How does a binder grip a surface where greasy helical side chains lie among acids, small hydroxyls and exposed backbone? It has to cover the hydrophobic patches while finding partners for the polar groups it takes out of water. That is the problem this site on a bacterial DUF1878 domain-containing protein poses for a nanobody. All structures and binding outcomes here are computed predictions, not measurements.

Target: MSIELQEQIDKLRYHVKMLAESVDYREHPIPALVIQMDWDDSDLNRAHDVFEKYDEKLEAGEAVNWHEFEHKLREEFSIGYQTVKSIIIAFYANHQWTNVCREYAKAYECVEFHHITRGEGDL

Starting nanobody: QVQLQESGGGLVQPGGSLRLSCAASGFTSGLPFMSWVRQAPGEGREWVSSIDLILGFTYYADSVKGRFTIARDNVKNTLYLLMDSLKSDDTAVYYCARSNDGLSVDEVAYWGQGTQVTVSS

Backbone model:
Amino acid sequence: MSIELQEQIDKLRYHVKMLAESVDYREHPIPALVIQMDWDDSDLNRAHDVFEKYDEKLEAGEAVNWHEFEHKLREEFSIGYQTVKSIIIAFYANHQWTNVCREYAKAYECVEFHHITRGEGDL
Amino acid sequence: QVQLQESGGGLVQPGGSLRLSCAASGFTSGLPFMSWVRQAPGEGREWVSSIDLILGFTYYADSVKGRFTIARDNVKNTLYLLMDSLKSDDTAVYYCARSNDGLSVDEVAYWGQGTQVTVSS
């Protein structure tokens, strides 16, 4: 790779970091999630597939094992529990999979989920 | 891959303040947490504070809550720990850590070399 090409790549990387700093997770939670997780489109689709599967279970009136849901996300992306919480919050803030997010948040009450379980901002 | 270099440690009197910095280089995927962890002489590593890079949420151990502040500058790729009202109990080597989860010393993917903080009169 030429020195000039590497310099252009470094400059683009710098510009992406600058843009990422400007992303407000409250207004643009999914771009923020994708950038920080270093996801591509297929990664995001895999996350949607997991949520969709459990949303279908809720719609069907099935009892859901929320430990199983959490485990699936952890294995799918090689992440821990706190990162699963961050994903839940991001999708909820984007108005996606809100039933799944709310029901999971009810099962695992914590400070991070108050805006989901008690209403936005817990004002 | 990822290199973490801490700085800003030193000797300070009780009640004093310090700001630690952690310069990070390299690019990571799936590691959305940065943390400060400390190790006092003769003790195990103790989680101090974490920041969630996705949502910007910050977390603190009870022993430092209200006295320490974690912050991140994404443009400079630098993590900070602002330490106020320092006590002798805060004497330790402070490590910067990058991980796929926070709030513990488990599953840390990258550790820095550490910076010494000494609080004594």

Numbering runs sequentially along each chain, not by an antibody scheme. Every change is made in the binder's best design so far, the incumbent.

## Trial 1: F27Y and G56R

In CDR1, Phe27 rests against target Asp38; in CDR2, Gly56 has no steady contact. The model says the pair strengthens the interface, and both changes are kept.

Tyr27 hydrogen-bonds to target Asp38 and touches Arg13. Arg56 lies against target Tyr25 and forms a salt bridge with Glu21, as does the binder's Arg72. Both new side chains plausibly suit the acidic surface, but their contributions cannot be separated.

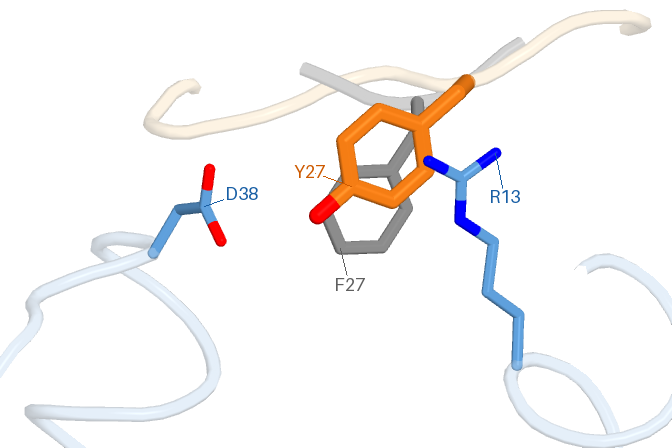
F27Y beside target Arg13 and Asp38, with the old side chain gray, the new one orange and target residues blue. Dashes in these pictures mark polar contacts in a single prediction; the discussion ignores those that don't recur across predictions.

## Trial 2: S29Y

Ser29 in CDR1 touches target Asp38. When S29Y is introduced, the predicted complex is tighter, and this becomes the incumbent. The ring reaches target Ile35 and Gln36 as well, probably covering surface that serine is too short to reach.

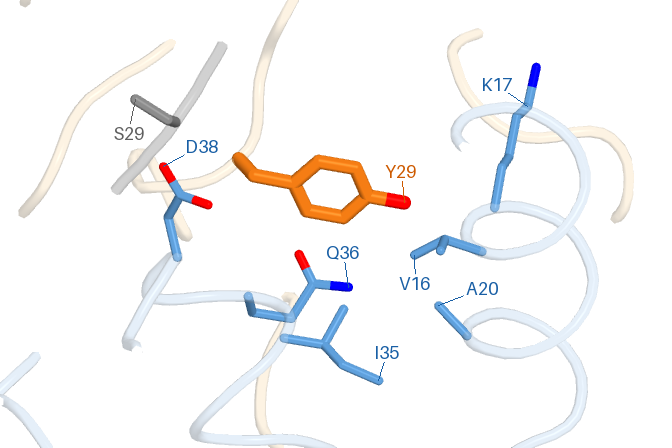
S29Y with nearby target residues, including Ile35, Gln36 and Asp38.

## Trial 3: D52T

Asp52 in CDR2 hydrogen-bonds to target Ser86. Placed in the incumbent, D52T seems very unfavorable to predicted binding. No reliable pose emerges, but threonine, neutral and branched, may be unable to replace the carboxylate as a partner for that hydroxyl.

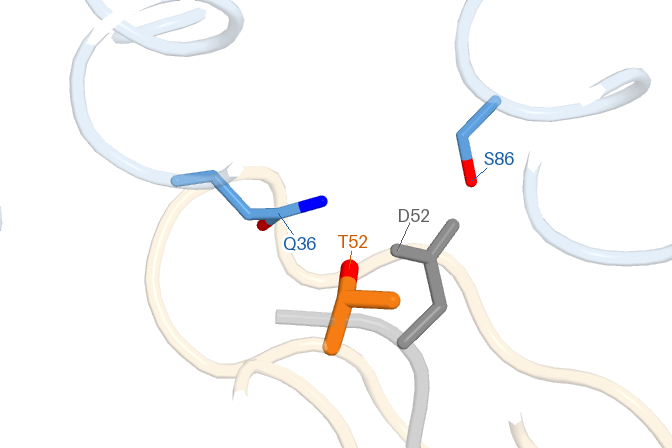
D52T beside target Gln36 and Ser86.

## Trial 4: G30E and D52G

Gly30 in CDR1 makes a backbone-to-backbone hydrogen bond with target Gln36, while the binder's Asp52 bonds to target Ser86. The model says these changes greatly weaken the interface.

The pose shifts: Glu30 finds no steady partner, Gly52 only grazes target Gln36, and binder Tyr27 loses target Asp38. Either missing hydrogen bond at the changed positions could be responsible.

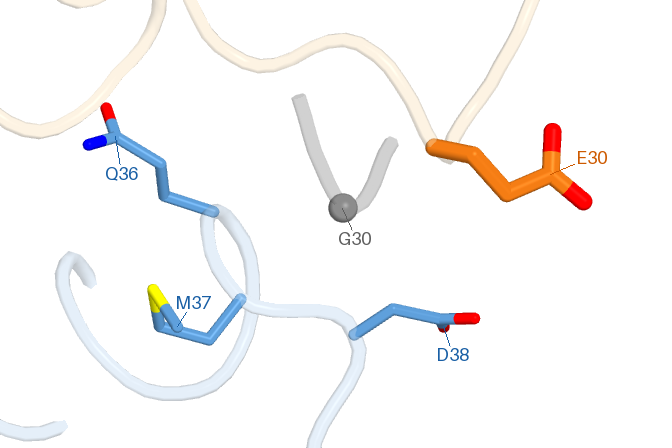
G30E beside target Gln36, Met37 and Asp38.

## Trial 5: D52S and G102N

Asp52, the partner of target Ser86, changes along with CDR3's Gly102, which brushes target Gln82. When both changes are introduced, the predicted complex is far weaker, with no dependable pose. The loss of aspartate is again a suspect, although Asn102 may contribute.

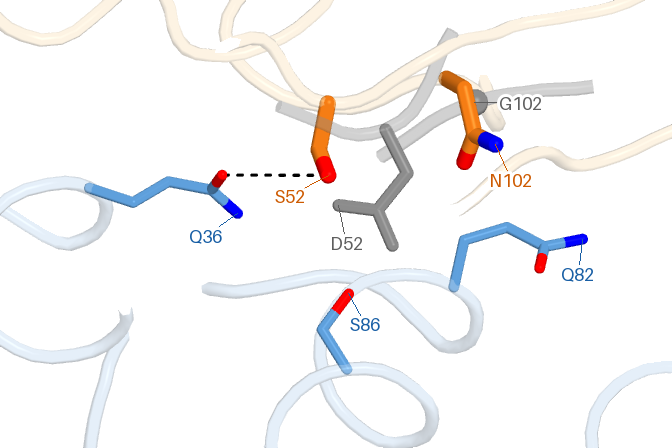
D52S and G102N with target Gln36, Gln82 and Ser86.

## Trial 6: I54L

Ile54 in CDR2 nestles among target Leu33, Gln36, Met37 and Ser86. It seems that I54L is strongly unfavorable to modelled binding.

Leucine trades target Met37 for Ala32, and the binder's Pro32 also loses Met37. The two side chains are isomers, so the likely issue is shape: moving a branch alters the fit without adding volume.

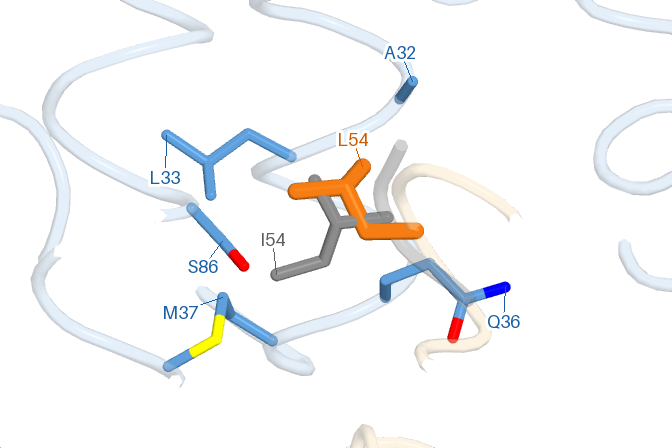
I54L among target Ala32, Leu33, Gln36, Met37 and Ser86.

## Trial 7: G30L and I54M

Gly30 bonds to the backbone of target Gln36, and the binder's Ile54 fills the neighboring patch. The model says this pair weakens the interface severely. It cannot place the binder with confidence, so contacts cannot tell us which change matters.

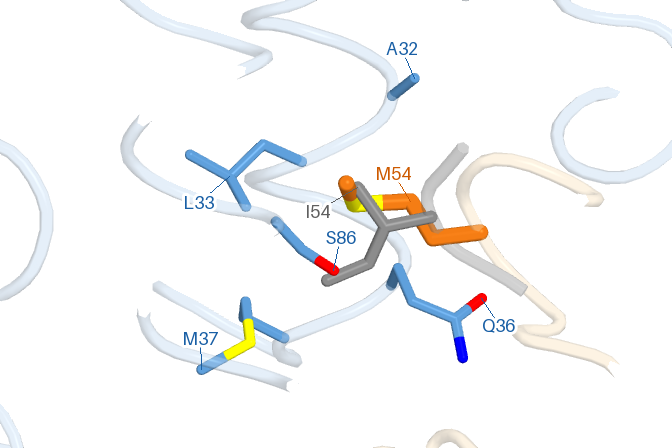
I54M among target Ala32, Leu33, Gln36, Met37 and Ser86.

## Trial 8: D52T and N100H

Asp52 bonds to target Ser86. Asn100 in CDR3 bonds to the backbone of target Ser78 and, through its own backbone, to target Thr83. With both replaced, the predicted complex is much weaker and its pose unresolved. D52T does this alone, so we learn little about histidine.

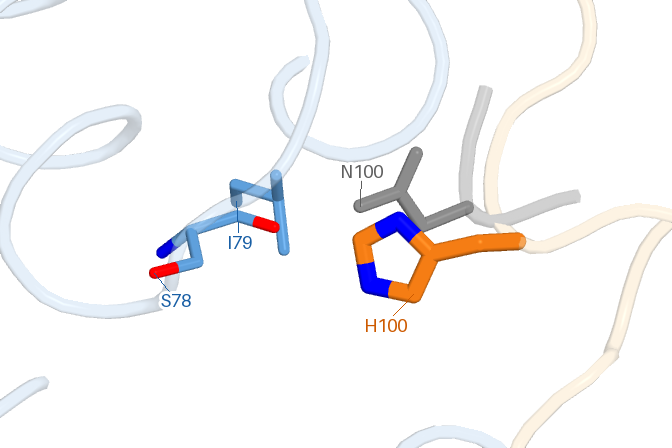
N100H beside target Ser78 and Ile79.

## Trial 9: D101N

Asp101 in CDR3 touches target Gly80 and Gln82 and hydrogen-bonds to the backbone of Tyr81, Gln82 and Thr83. D101N appears inconsequential for predicted binding, and the incumbent stays. Asparagine keeps all of this except the Thr83 bond, suggesting that the charge is dispensable here.

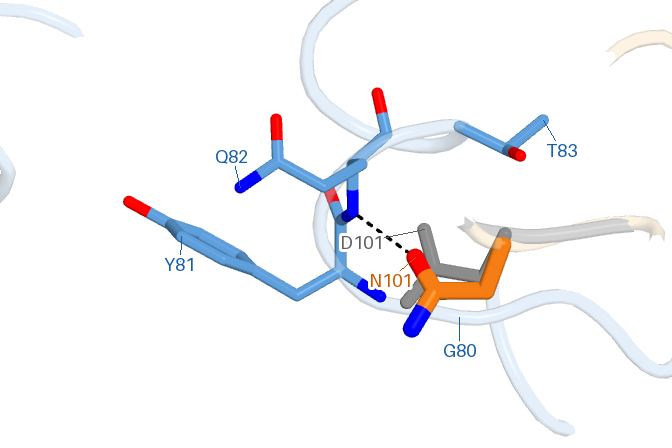
D101N against target Gly80, Tyr81, Gln82 and Thr83.

## Trial 10: G30F and L53N

Gly30 and CDR2's Leu53 both meet target Gln36, by a backbone bond and by packing respectively. The model says the two changes weaken the interface.

Asn53 keeps its contact, whereas Phe30 loses the bond and only skims target Gln36, Met37 and Asp38. A side chain at position 30 may hinder the backbones' approach, though L53N could share the blame.

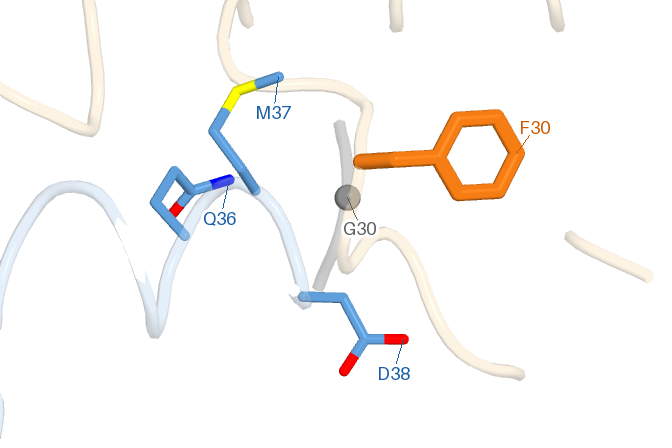
G30F beside target Gln36, Met37 and Asp38.

## Trial 11: N100L

Asn100 holds hydrogen bonds to target Ser78 and Thr83. When N100L is introduced, the predicted complex is essentially no different, and the change is not kept. Leucine loses the Ser78 bond but retains the one to Thr83, which uses the binder's backbone. The side-chain amide therefore looks optional.

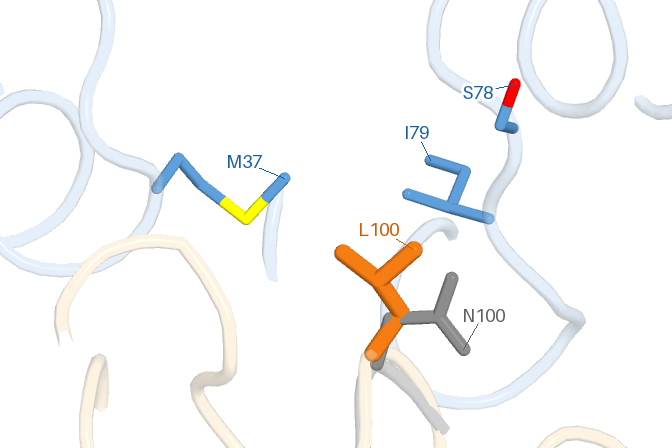
N100L near target Met37, Ser78 and Ile79.

## Trial 12: I54M

Ile54, seated against target Leu33, Gln36, Met37 and Ser86, now becomes methionine with no accompanying change. This seems highly unfavorable to predicted binding, and no trustworthy pose results. A longer, flexible chain probably cannot reproduce isoleucine's compact fit. This change alone could account for trial 7.

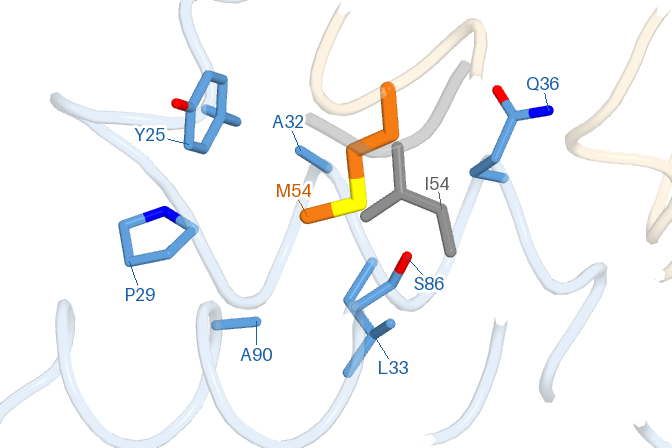
I54M with surrounding target residues, including Leu33, Gln36 and Ser86.

## Trial 13: I54Y

The same isoleucine, in the patch around target Leu33 and Met37, becomes aromatic. The model says I54Y sharply weakens the interface.

Tyrosine reaches target Tyr25, Ala32 and Ala90 and bonds to the backbone of Pro29, but loses Met37. Elsewhere, binder Pro32 and Phe33 lose target Met37 and Thr83 respectively. The ring apparently gains its contacts at the expense of the surrounding fit.

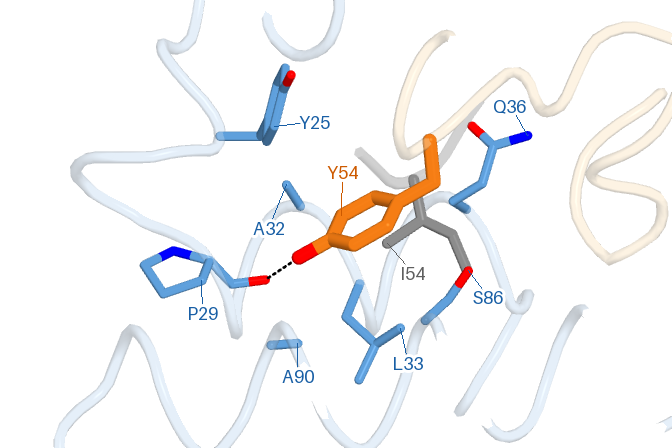
I54Y with surrounding target residues, including Tyr25, Pro29, Ala32 and Ala90.

## Trial 14: G30A and L103F

Gly30 bonds to target Gln36, and Leu103 in CDR3 leans on target Gln82. When both are enlarged, the computed complex is far weaker and has no reliable pose. Even a methyl might crowd position 30, but the phenylalanine remains an alternative explanation.

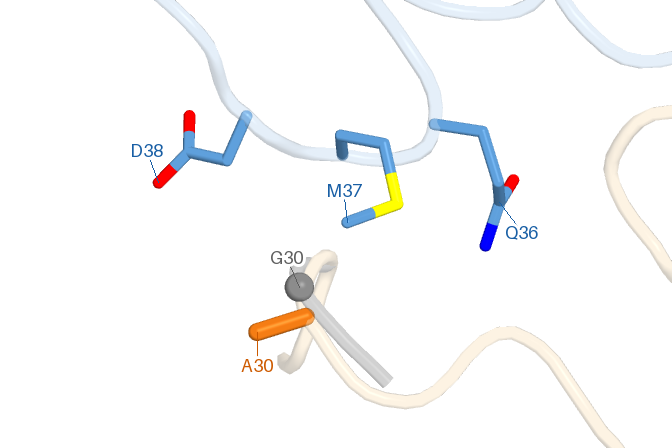
G30A beside target Gln36, Met37 and Asp38.

## Trial 15: L53Y

Leu53 lies against target Gln36. L53Y seems to make little difference to predicted binding, so leucine stays. Tyrosine keeps that contact, and binder Phe57 picks up target Ile89. Position 53 appears to have room for a larger side chain without rewarding it.

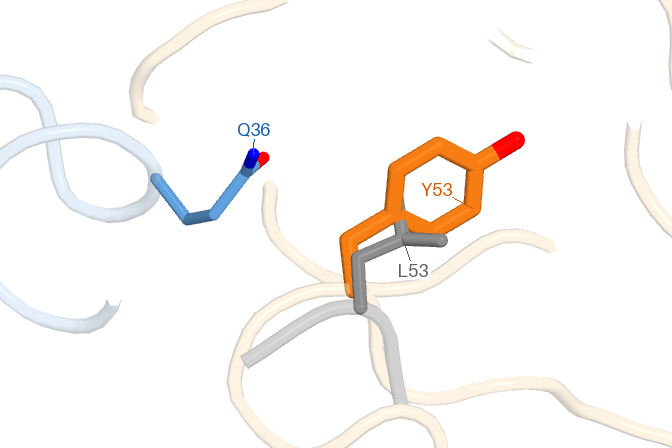
L53Y beside target Gln36.

## Trial 16: L55I

Leu55 in CDR2 touches target Ser86 and Ile89. The model says L55I strengthens the interface, and the change is kept.

Isoleucine touches the same residues, while binder Asp101 loses its bond to target Tyr81, so the contacts do not explain the gain. Branching nearer the backbone may subtly improve the loop's fit.

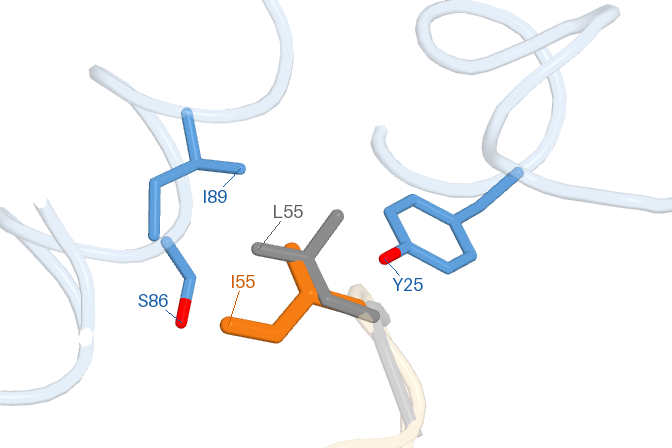
L55I near target Tyr25, Ser86 and Ile89.

## What the target asks of a binder

The best design carries F27Y, S29Y, L55I and G56R. It is predicted to bind far better than the start, with moderate confidence in the modelled interface.

Final nanobody: QVQLQESGGGLVQPGGSLRLSCAASGYTYGLPFMSWVRQAPGEGREWVSSIDLIIRFTYYADSVKGRFTIARDNVKNTLYLLMDSLKSDDTAVYYCARSNDGLSVDEVAYWGQGTQVTVSS

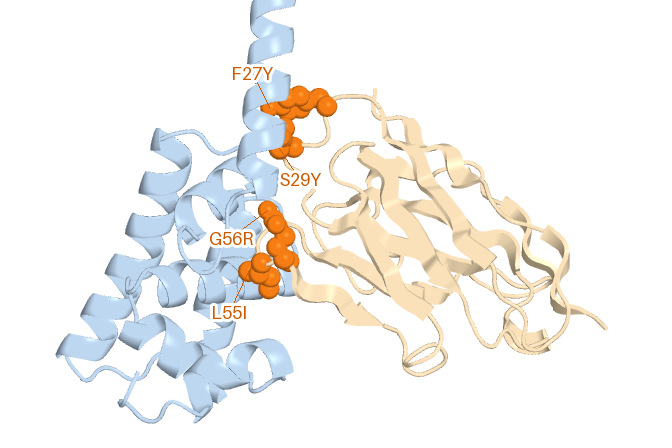
The final complex, with the target pale blue, the binder pale orange and the side chains that differ from the start as orange spheres.

The predictions favor a precisely shaped CDR2: Asp52 bonding to target Ser86, isoleucine at 54 against target Leu33 and Met37, and isoleucine at 55 against target Ile89. Around that core they favor tyrosine at 29, reaching target Ile35, and the jointly introduced Tyr27 and Arg56. In the final model Tyr27 bonds to target Asp38 and Arg56 rests on target Tyr25, while binder Arg72 supplies the salt bridge to target Glu21.

CDR3 holds the target around Gln82 and Thr83, largely through hydrogen bonds involving backbone. It accepts leucine at 100 or asparagine at 101 without predicted gain, as CDR2 accepts tyrosine at 53.

The predictions argue against replacing the binder's Asp52, or exchanging its Ile54 even for another hydrophobic residue. They also lean toward keeping Gly30 for its backbone bond to target Gln36, although that glycine is never changed alone.